Designing a minibinder for a Prevotellaceae HTH luxR-type protein

This site on an HTH luxR-type domain-containing protein from Prevotellaceae mixes nonpolar side chains with hydroxyl groups and charges of both signs, spread over helices, strands and loops. The chemical problem is to cover the nonpolar surface while leaving the polar groups with either a partner or access to water. All structures and binding effects described here are inferred by computation, not measured.

Target sequence: MTIFDILKGLKEADDNTQSIQSQAISDYSPYIKSAQATDRLGYGKIVLIDFCQYTFLYISPSIFSTLQQKRFRDNGGRIDNILDERQLSYLSNILKSYFALQKNYTHIESSVLHFDFSINTSLCKQMIHASLTPCLIDSNKHITLGICMLTYSTRKQIGNALVKLSGVDYHFELRNDKWVQTNNSHLTNMEKVIIGQSANGKSIANIAEYLSVSITTIKTHRTNIFKKLGVCNITEAIQYVEDYNLI

Starting minibinder, 90 residues: MKKKIKKIREEFAKEAAELLKEYFEDFDEEYFEEAIEYILKKIGDGDEKLAAIFIIFFDFSRPRYRRKLIIIFFKYNVKLQKLKEKEEEE

Computed backbone of the complex, before any changes:
Amino acid sequence: MTIFDILKGLKEADDNTQSIQSQAISDYSPYIKSAQATDRLGYGKIVLIDFCQYTFLYISPSIFSTLQQKRFRDNGGRIDNILDERQLSYLSNILKSYFALQKNYTHIESSVLHFDFSINTSLCKQMIHASLTPCLIDSNKHITLGICMLTYSTRKQIGNALVKLSGVDYHFELRNDKWVQTNNSHLTNMEKVIIGQSANGKSIANIAEYLSVSITTIKTHRTNIFKKLGVCNITEAIQYVEDYNLI
Amino acid sequence: MKKKIKKIREEFAKEAAELLKEYFEDFDEEYFEEAIEYILKKIGDGDEKLAAIFIIFFDFSRPRYRRKLIIIFFKYNVKLQKLKEKEEEE
């Protein structure tokens, strides 16, 4: 069972079917060529996904180890051996929920779906951060083509998923299998400044001087940041904020 | 056709600059406009100009902006590829 097998079953149960609109995609060549060009920049792994035909149009050649590349080819270009059953179920729920949100949301083309998942390599379990955005949307606001950027994740567990929207001050977080609208101001302005300055290599003392506050005040803000983000140190806080596009 | 390609590159550079401007409070627009003009003068035709603009803005960005910049690059490169394919059909 693949992610696409699950998605096909869910889509076939939807009375407002994307299958009617999926016939309209006739030329993928510019998108494939652009995905190849984007992949050559070398700053992440690129996957281009056709949600009408349930196929991968482009997969970064470097996404698999040599051994996993052989398994991938032997399985007809499927990723079943990389994802276990729990990961498949988790990803399927995220995608089902995202398509349901996209069906009812008027700014679909500006959204980015963020989530983390794990893959099994020949050596270890590797956490991956995924950023999925629509490339092509039909006249009924159904996503027909998406680009997914994969990078290494600092998360230790799956379970977090977020839809970031452009041009608004809110986003959606996945809580108990439901998207909950959440204010983008989860971090205060002071907390955003502290994270930004820390990401630029500034010490607690430098930040305290910059903001005209005590060092103790900065330490208190950092403790609040760590609690809000569920992290243990400033390095993890910076990476989490950057991975999930929170500031 | 060359004029249309130049316009796509300029639109990419403008959108990339607006992204970077949100990050820096004291961002110098005039300096950035001069840097963009310099880049556009210095490099040749094709995908290389779009990639060079990307690389310069990428050096100023944080990982958060890097993901956004990569998606913007993808989007404008699609426009460029469509234009090239239309020319080949003629």
């Amino acid at each position: 069972m693949t992610i696409f097998d699950i998605l096909k079953g869910l889509k076939e149960a939807d009375d407002n079917t994307q299958s009617i609109q999926s016939q309209a995609i006739s030329d993928y060549s510019p998108y494939i060529k652009s995905a190849q060009a984007t992949d050559r920049l070398g700053y992440g792994k690129i996957v281009l996904i056709d949600f009408c035909q349930y196929t991968f149009l482009y997969i970064s050649p470097s996404i698999f180890s040599t051994l996993q590349q052989k398994r991938f080819r032997d399985n007809g270009g499927r990723i079943d051996n990389i994802l276990d059953e729990r990961q498949l179920s988790y990803l399927s729920n995220i995608l089902k929920s995202y398509f349901a949100l996209q069906k009812n949301y008027t700014h679909i083309e500006s959204s980015v779906l963020h989530f983390d998942f794990s893959i099994n390599t020949s050596l270890c379990k590797q956490m991956i951060h995924a950023s999925l955005t629509p490339c092509l949307i039909d006249s009924n606001k159904h996503i027909t083509l998406g680009i997914c950027m994969l990078t290494y994740s600092t998360r230790k567990q799956i379970g977090n998923a977020l839809v970031k929207l452009s041009g608004v001050d809110y986003h959606f977080e996945l809580r108990n299998d439901k998207w909950v609208q959440t204010n983008n101001s989860h971090l205060t302005n002071m907390e955003k400044v502290i994270i930004g300055q820390s990401a630029n290599g500034k010490s607690i003392a430098n930040i305290a001087e910059y903001l005209s506050v005590s060092i103790t005040t900065i330490k208190t803000h950092r403790t609040n940041i760590f609690k809000k983000l569920g992290v243990c140190n400033i390095t993890e806080a910076i990476q989490y904020v950057e991975d999930y596009n929170l500031i | 056709m060359k004029k249309k390609i130049k316009k796509i590159r300029e639109e990419f550079a403008k959108e990339a600059a607006e992204l970077l401007k949100e990050y820096f409070e004291d961002f110098d627009e005039e300096y950035f406009e001069e840097a963009i003009e310099y880049i556009l003068k210095k490099i040749g035709d094709g995908d290389e100009k779009l990639a060079a603009i990307f690389i310069i803005f990428f050096d100023f960005s944080r990982p958060r902006y890097r993901r956004k910049l990569i998606i913007i690059f993808f989007k404008y490169n699609v426009k460029l590829q469509k234009l090239k394919e239309k020319e080949e059909e003629e």

The starting binder meets the target mainly through helix 4, with further contacts from helix 3 and the loop between them. Each mutant is made from the working design, meaning the best design so far, and is compared with it.

With F58A, in binder helix 3, computed binding goes up. The phenylalanine lies against target loop residue Y43, and alanine keeps that contact with only a methyl group. Elsewhere, binder R64 loses a hydrogen bond to the backbone of target I247. The ring may be more bulk than this spot comfortably holds. F58A joins the working design.

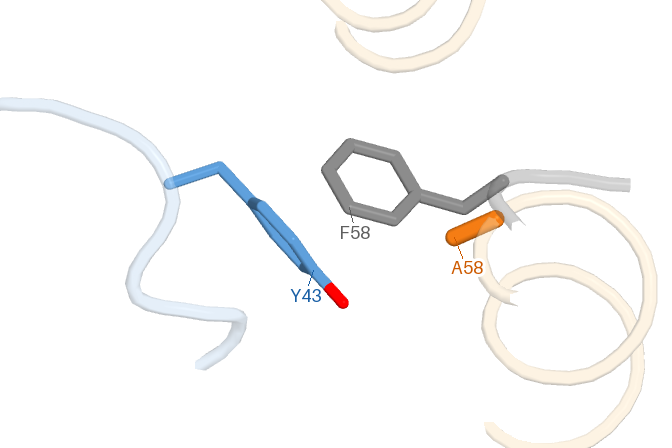
F58A beside target Y43, with the old side chain in gray, the new one in orange and target residues in blue. In every panel, a dashed line is a polar contact in that particular model; some don't hold up in repeat predictions, and the text doesn't count them.

R66E, in binder helix 4, sends computed binding down. Both side chains rest against target Y43, so the contacts alone do not explain the drop. Reversing the charge may be unfavorable here, since the neighboring binder R67 engages an acidic part of the target. R66 stays.

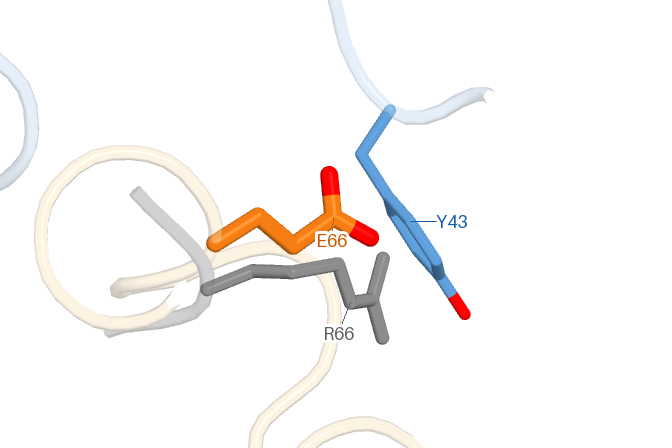
R66E shown with target Y43.

F74G, also in helix 4, lowers computed binding sharply. The phenylalanine ring sits among target helix residues S34 and A35 and strand residues C135 and I147, while its backbone hydrogen bonds to S34. The glycine mutant cannot be placed reliably on the target. Losing the ring probably empties a largely nonpolar pocket, and glycine may also loosen the helix. The substitution is dropped.

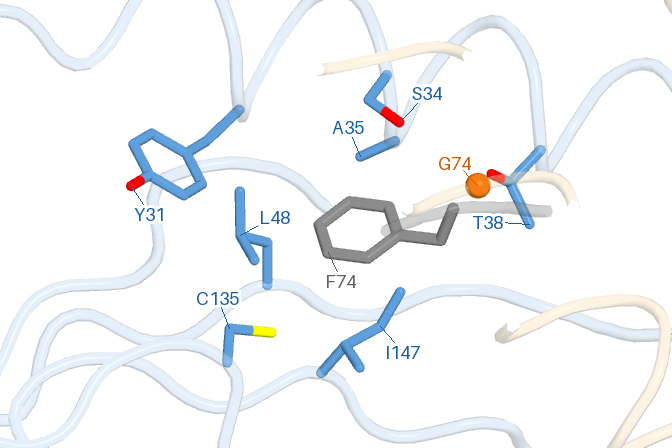
F74G, with the mutant laid onto the earlier design's pose, among target residues including S34, A35, C135 and I147.

Y23F, in binder helix 1, leaves computed binding about the same. Neither ring makes a lasting contact with the target, so removing the hydroxyl appears to matter little. Binder R64 regains its hydrogen bond to the backbone of target I247, with no evident benefit. The working design keeps Y23.

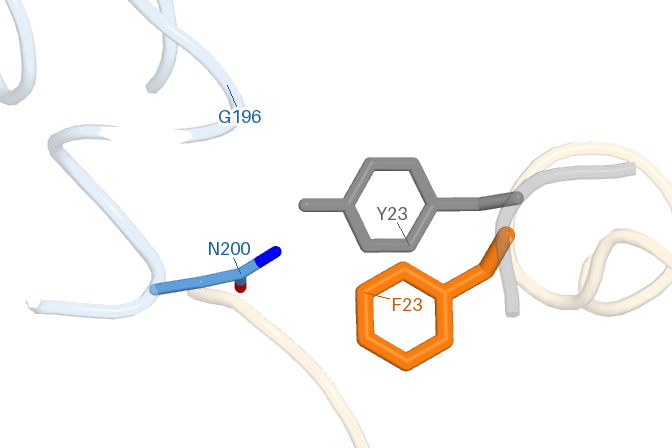
Y23F shown with target G196 and N200.

With F74H, computed binding goes far down. The phenylalanine's contacts with target S34, A35, C135 and I147 give way to a complex whose arrangement is uncertain. Histidine is aromatic, but it is smaller and carries ring nitrogens that are costly to bury without partners. Together with the glycine result, this suggests that the pocket calls for nonpolar bulk. F74 is retained.

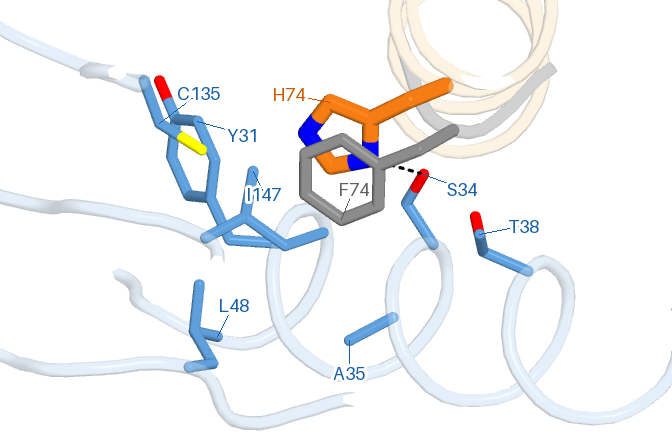
F74H among target Y31, S34, A35, T38, L48, C135 and I147.

E85Q, toward the end of helix 4, raises computed binding. The glutamate hydrogen bonds to target S29, touches P30 and forms a salt bridge with K33, but it also sits close to the negatively charged target D27. In this mutant, glutamine keeps only the P30 contact, and binder K68 loses a hydrogen bond to target N245. Relief from repulsion by D27 plausibly outweighs the lost polar interactions. E85Q is carried forward alongside F58A.

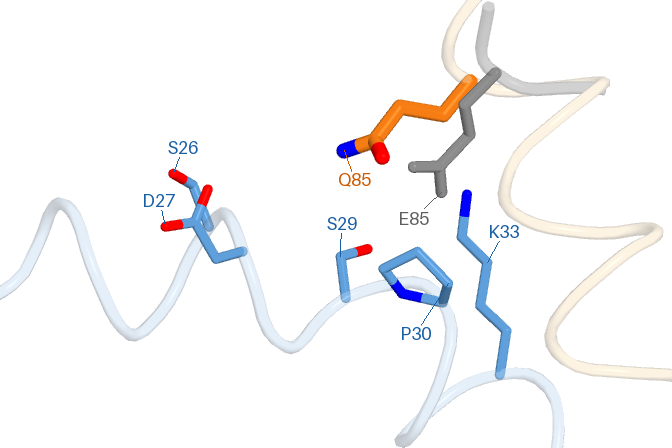
E85Q with target S26, D27, S29, P30 and K33.

Computed binding goes down with A58L in helix 3. Alanine touches target Y43, whereas the larger leucine finds no stable contact. Binder F54 also loses its contact with Y43, and binder R62 comes away from target A199. Since alanine does better than both phenylalanine and leucine, a small side chain here probably lets the helix settle against the target. A58 stays.

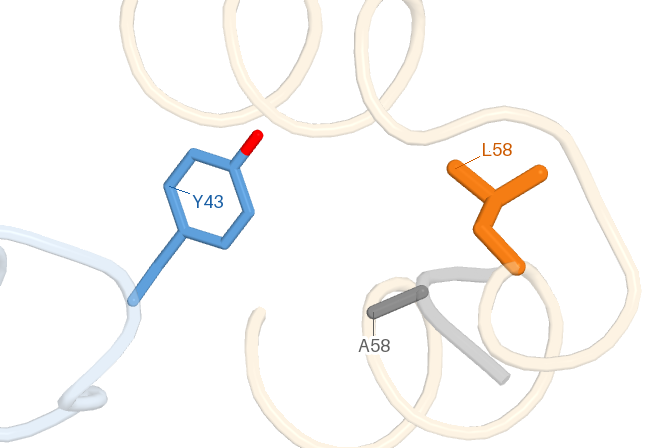
A58L beside target Y43.

F74H, now made in the working design that carries E85Q, brings computed binding down steeply. As before, the phenylalanine fits against target S34, A35, C135 and I147, and the histidine mutant has no dependable placement. The gain at binder position 85 evidently cannot make up for the change in this pocket, and F74 remains.

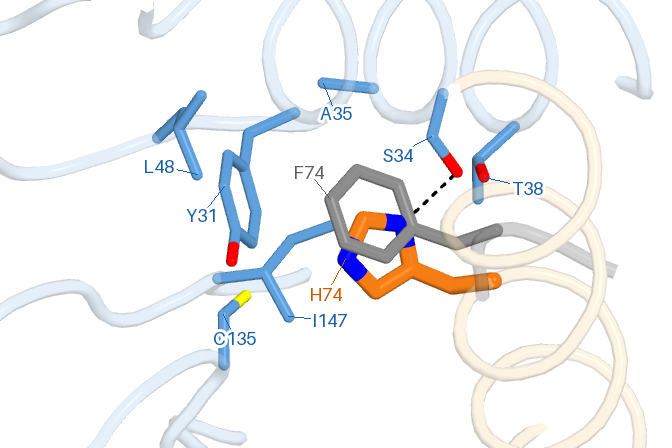
F74H with surrounding target residues, including S34, A35, C135 and I147.

I55R, in helix 3, moves computed binding up. Isoleucine has no consistent contact with the target, while the longer arginine just grazes target R40, L41 and Y43. Such light contact does not clearly explain the gain, especially as R40 is also positive. A flexible side chain with a polar tip may suit this edge of the interface better than a nonpolar one. The working design now carries F58A, E85Q and I55R.

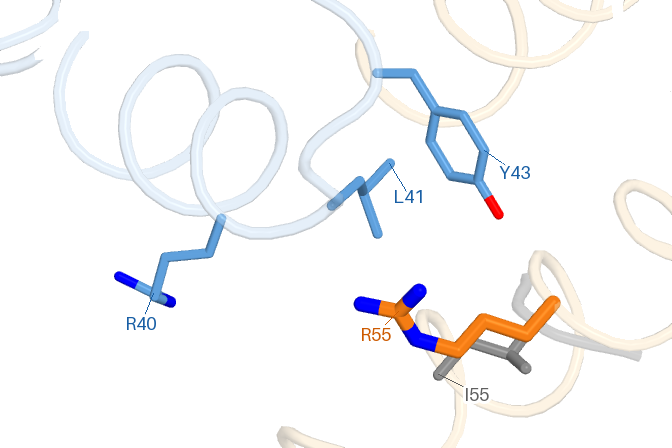
I55R with target R40, L41 and Y43.

Q81N, in helix 4, makes little difference to computed binding. Glutamine lies against target P30 and K33. Asparagine, one methylene shorter, loses K33 but still touches P30 and hydrogen bonds to its backbone. The exchange seems roughly even, and Q81 is kept.

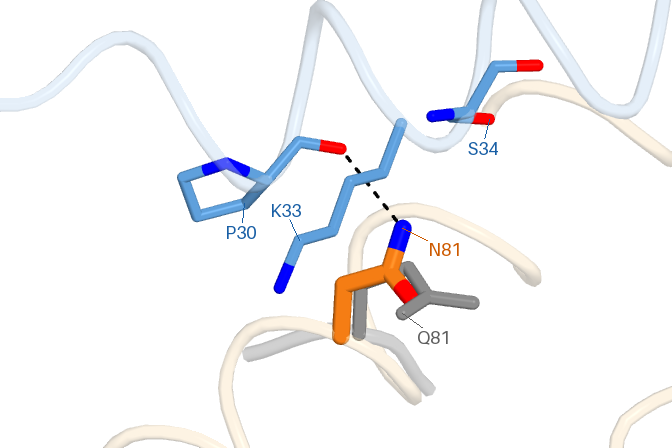
Q81N with target P30, K33 and S34.

After I70L, in helix 4, computed binding holds level. Isoleucine contacts target Y43 and M149, and leucine keeps both while also reaching T38 and L41. The two side chains have the same size and similar nonpolar character, which may matter more than where they branch. Touching more residues brings no clear gain, so I70 stays.

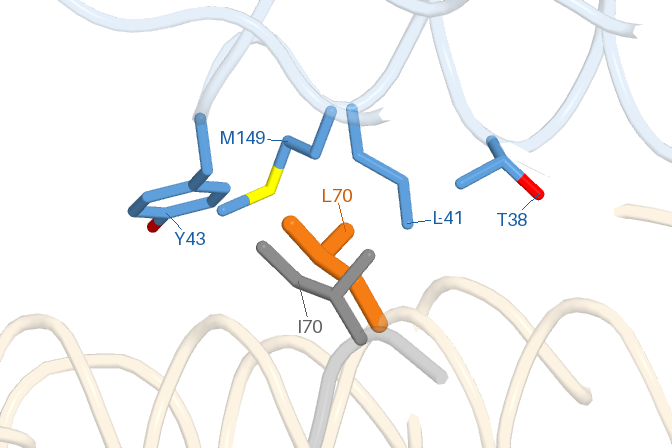
I70L among target T38, L41, Y43 and M149.

Q81K takes computed binding down. Lysine touches target P30 and K33 just as glutamine does, and binder R67 gains a contact with target S131. These contacts do not account for the loss. A positive charge near K33 could be unfavorable, but this mutant alone cannot establish charge as the cause. The substitution is not kept.

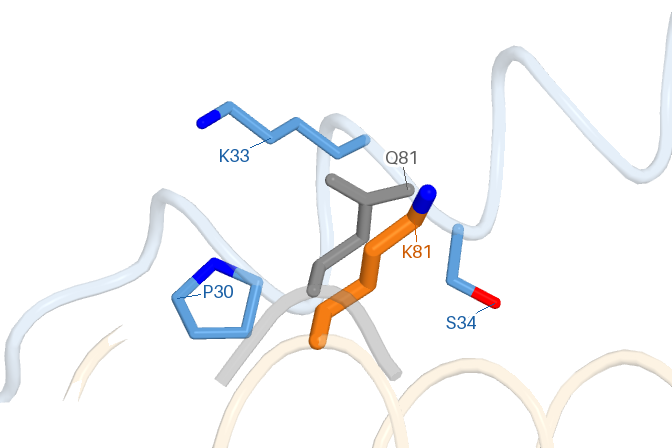
Q81K with target P30, K33 and S34.

With K68E, in helix 4, computed binding falls. Both side chains only brush target N245. Elsewhere, binder Y23 gains a hydrogen bond to the backbone of target N245, binder R67 gains one to target T151, and binder I71 reaches target V112, none of which explains a drop. As with R66E, the cost may come from adding negative charge to the part of the helix that faces target E242 and D243. K68 stays.

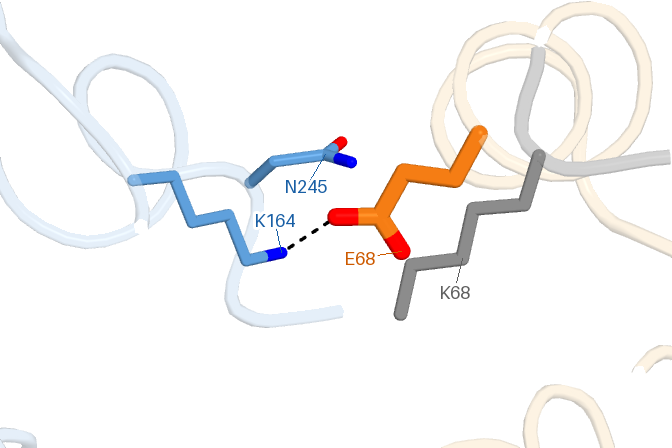
K68E with target K164 and N245.

R64Y, in the binder loop before helix 4, leaves computed binding essentially unchanged. Arginine leans on target E242. Tyrosine instead lies against target K164, Y244 and N245, and its backbone hydrogen bonds to the backbone of E242. Binder F74 also picks up target L48. The loop appears able to trade one set of contacts for another, and the working design keeps R64.

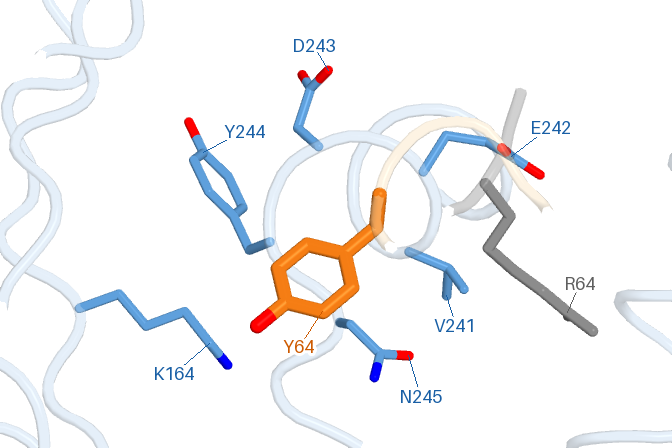
R64Y, with the old binder laid onto the new pose, near target residues including K164, E242, Y244 and N245.

R55Q gives about the same computed binding as the working design. Arginine's glancing contacts with target R40, L41 and Y43 are replaced by a hydrogen bond to Y43, and binder R64 gains one to the backbone of target I247. Because a neutral amide does about as well, the earlier gain at this position probably does not depend on positive charge. R55 is retained.

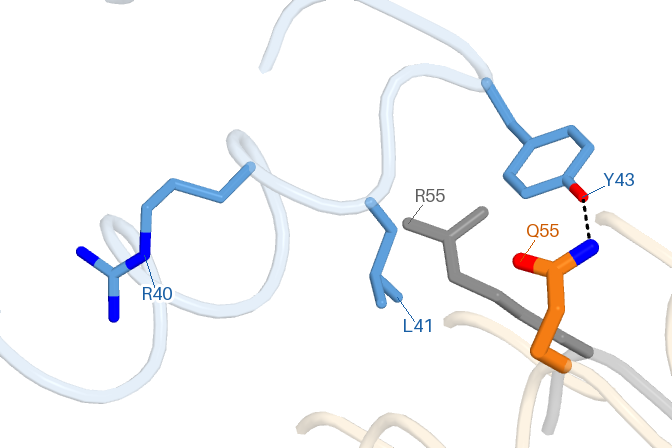
R55Q with target R40, L41 and Y43.

F73N, in helix 4, drives computed binding far down. The phenylalanine covers A37, T38 and L41 on a target helix, whereas asparagine only skims T38 and L41. A short polar amide is likely a poor replacement for a broad ring on this methyl-rich surface. F73 stays.

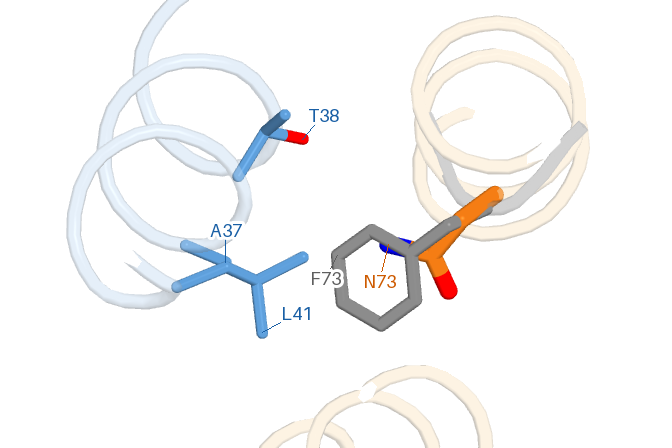
F73N with target A37, T38 and L41.

R55F lowers computed binding. The ring settles against target L41 and Y43, which arginine only grazes, so closer contact does not translate into a gain. Across the residues tried at binder position 55, the polar arginine and glutamine fare better than the nonpolar isoleucine and phenylalanine. This suggests a preference for side chains that are comfortable in water. The working design keeps R55.

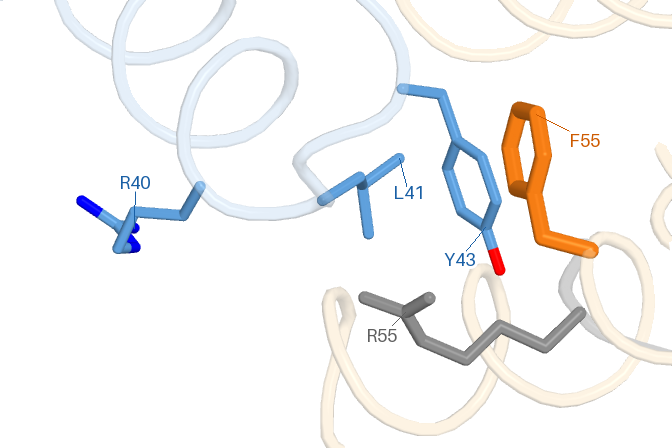
R55F with target R40, L41 and Y43.

With Q81R, computed binding stays about where it is. Arginine preserves the contacts with target P30 and K33 but brings its charge close to target K33 and R40. Binder R55 gains a hydrogen bond to the backbone of target L41, while binder R67 loses one to the backbone of target E242. Since arginine is tolerated, positive charge alone cannot explain the drop with lysine at this position. Q81 remains.

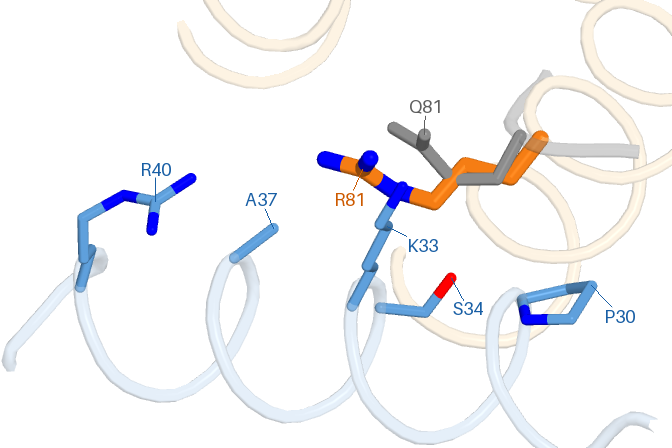
Q81R with target P30, K33, S34, A37 and R40.

The best design overall carries I55R, F58A and E85Q. Its computed binding is far above that of the starting design, and its interface is predicted with confidence. In this complex, binder Q85 hydrogen bonds to target D27, the residue that the original glutamate faces with a like charge.

Final sequence: MKKKIKKIREEFAKEAAELLKEYFEDFDEEYFEEAIEYILKKIGDGDEKLAAIFRIFADFSRPRYRRKLIIIFFKYNVKLQKLKQKEEEE

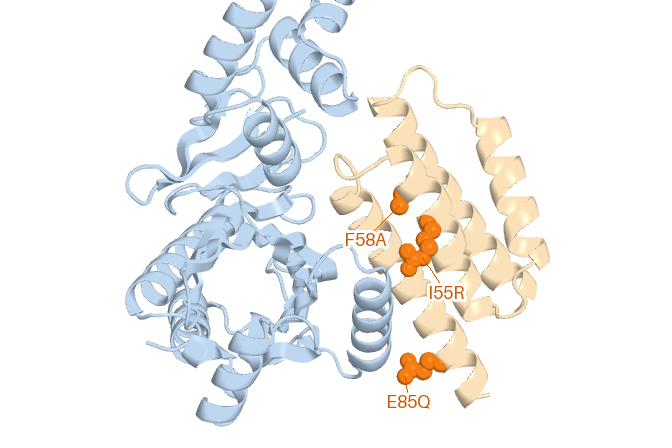
The whole final complex, with the target in pale blue, the binder in pale orange and the side chains changed by I55R, F58A and E85Q as orange spheres.

For this target, the predictions favor large nonpolar rings at binder positions 73 and 74. F73 covers target A37, T38 and L41, and F74 sits among target S34, A35, C135 and I147. The smaller or more polar replacements tried there cause the largest losses in computed binding. Beside them, binder position 70 accepts either isoleucine or leucine against target Y43 and M149. The modelled interface also includes binder F54 on target L41 and Y43, binder R67 in a salt bridge with target D243, and binder V78 and K82 on target Y31, although no mutant tests these positions.

Around that core, the predictions favor a small side chain at binder position 58, a long polar one at 55, and a neutral amide at 85 near target D27. Binder position 64 takes arginine or tyrosine, and position 81 takes glutamine, asparagine or arginine. They argue against bulk at 58, nonpolar side chains at 55, lysine at 81, and glutamate at 66, 68 or 85.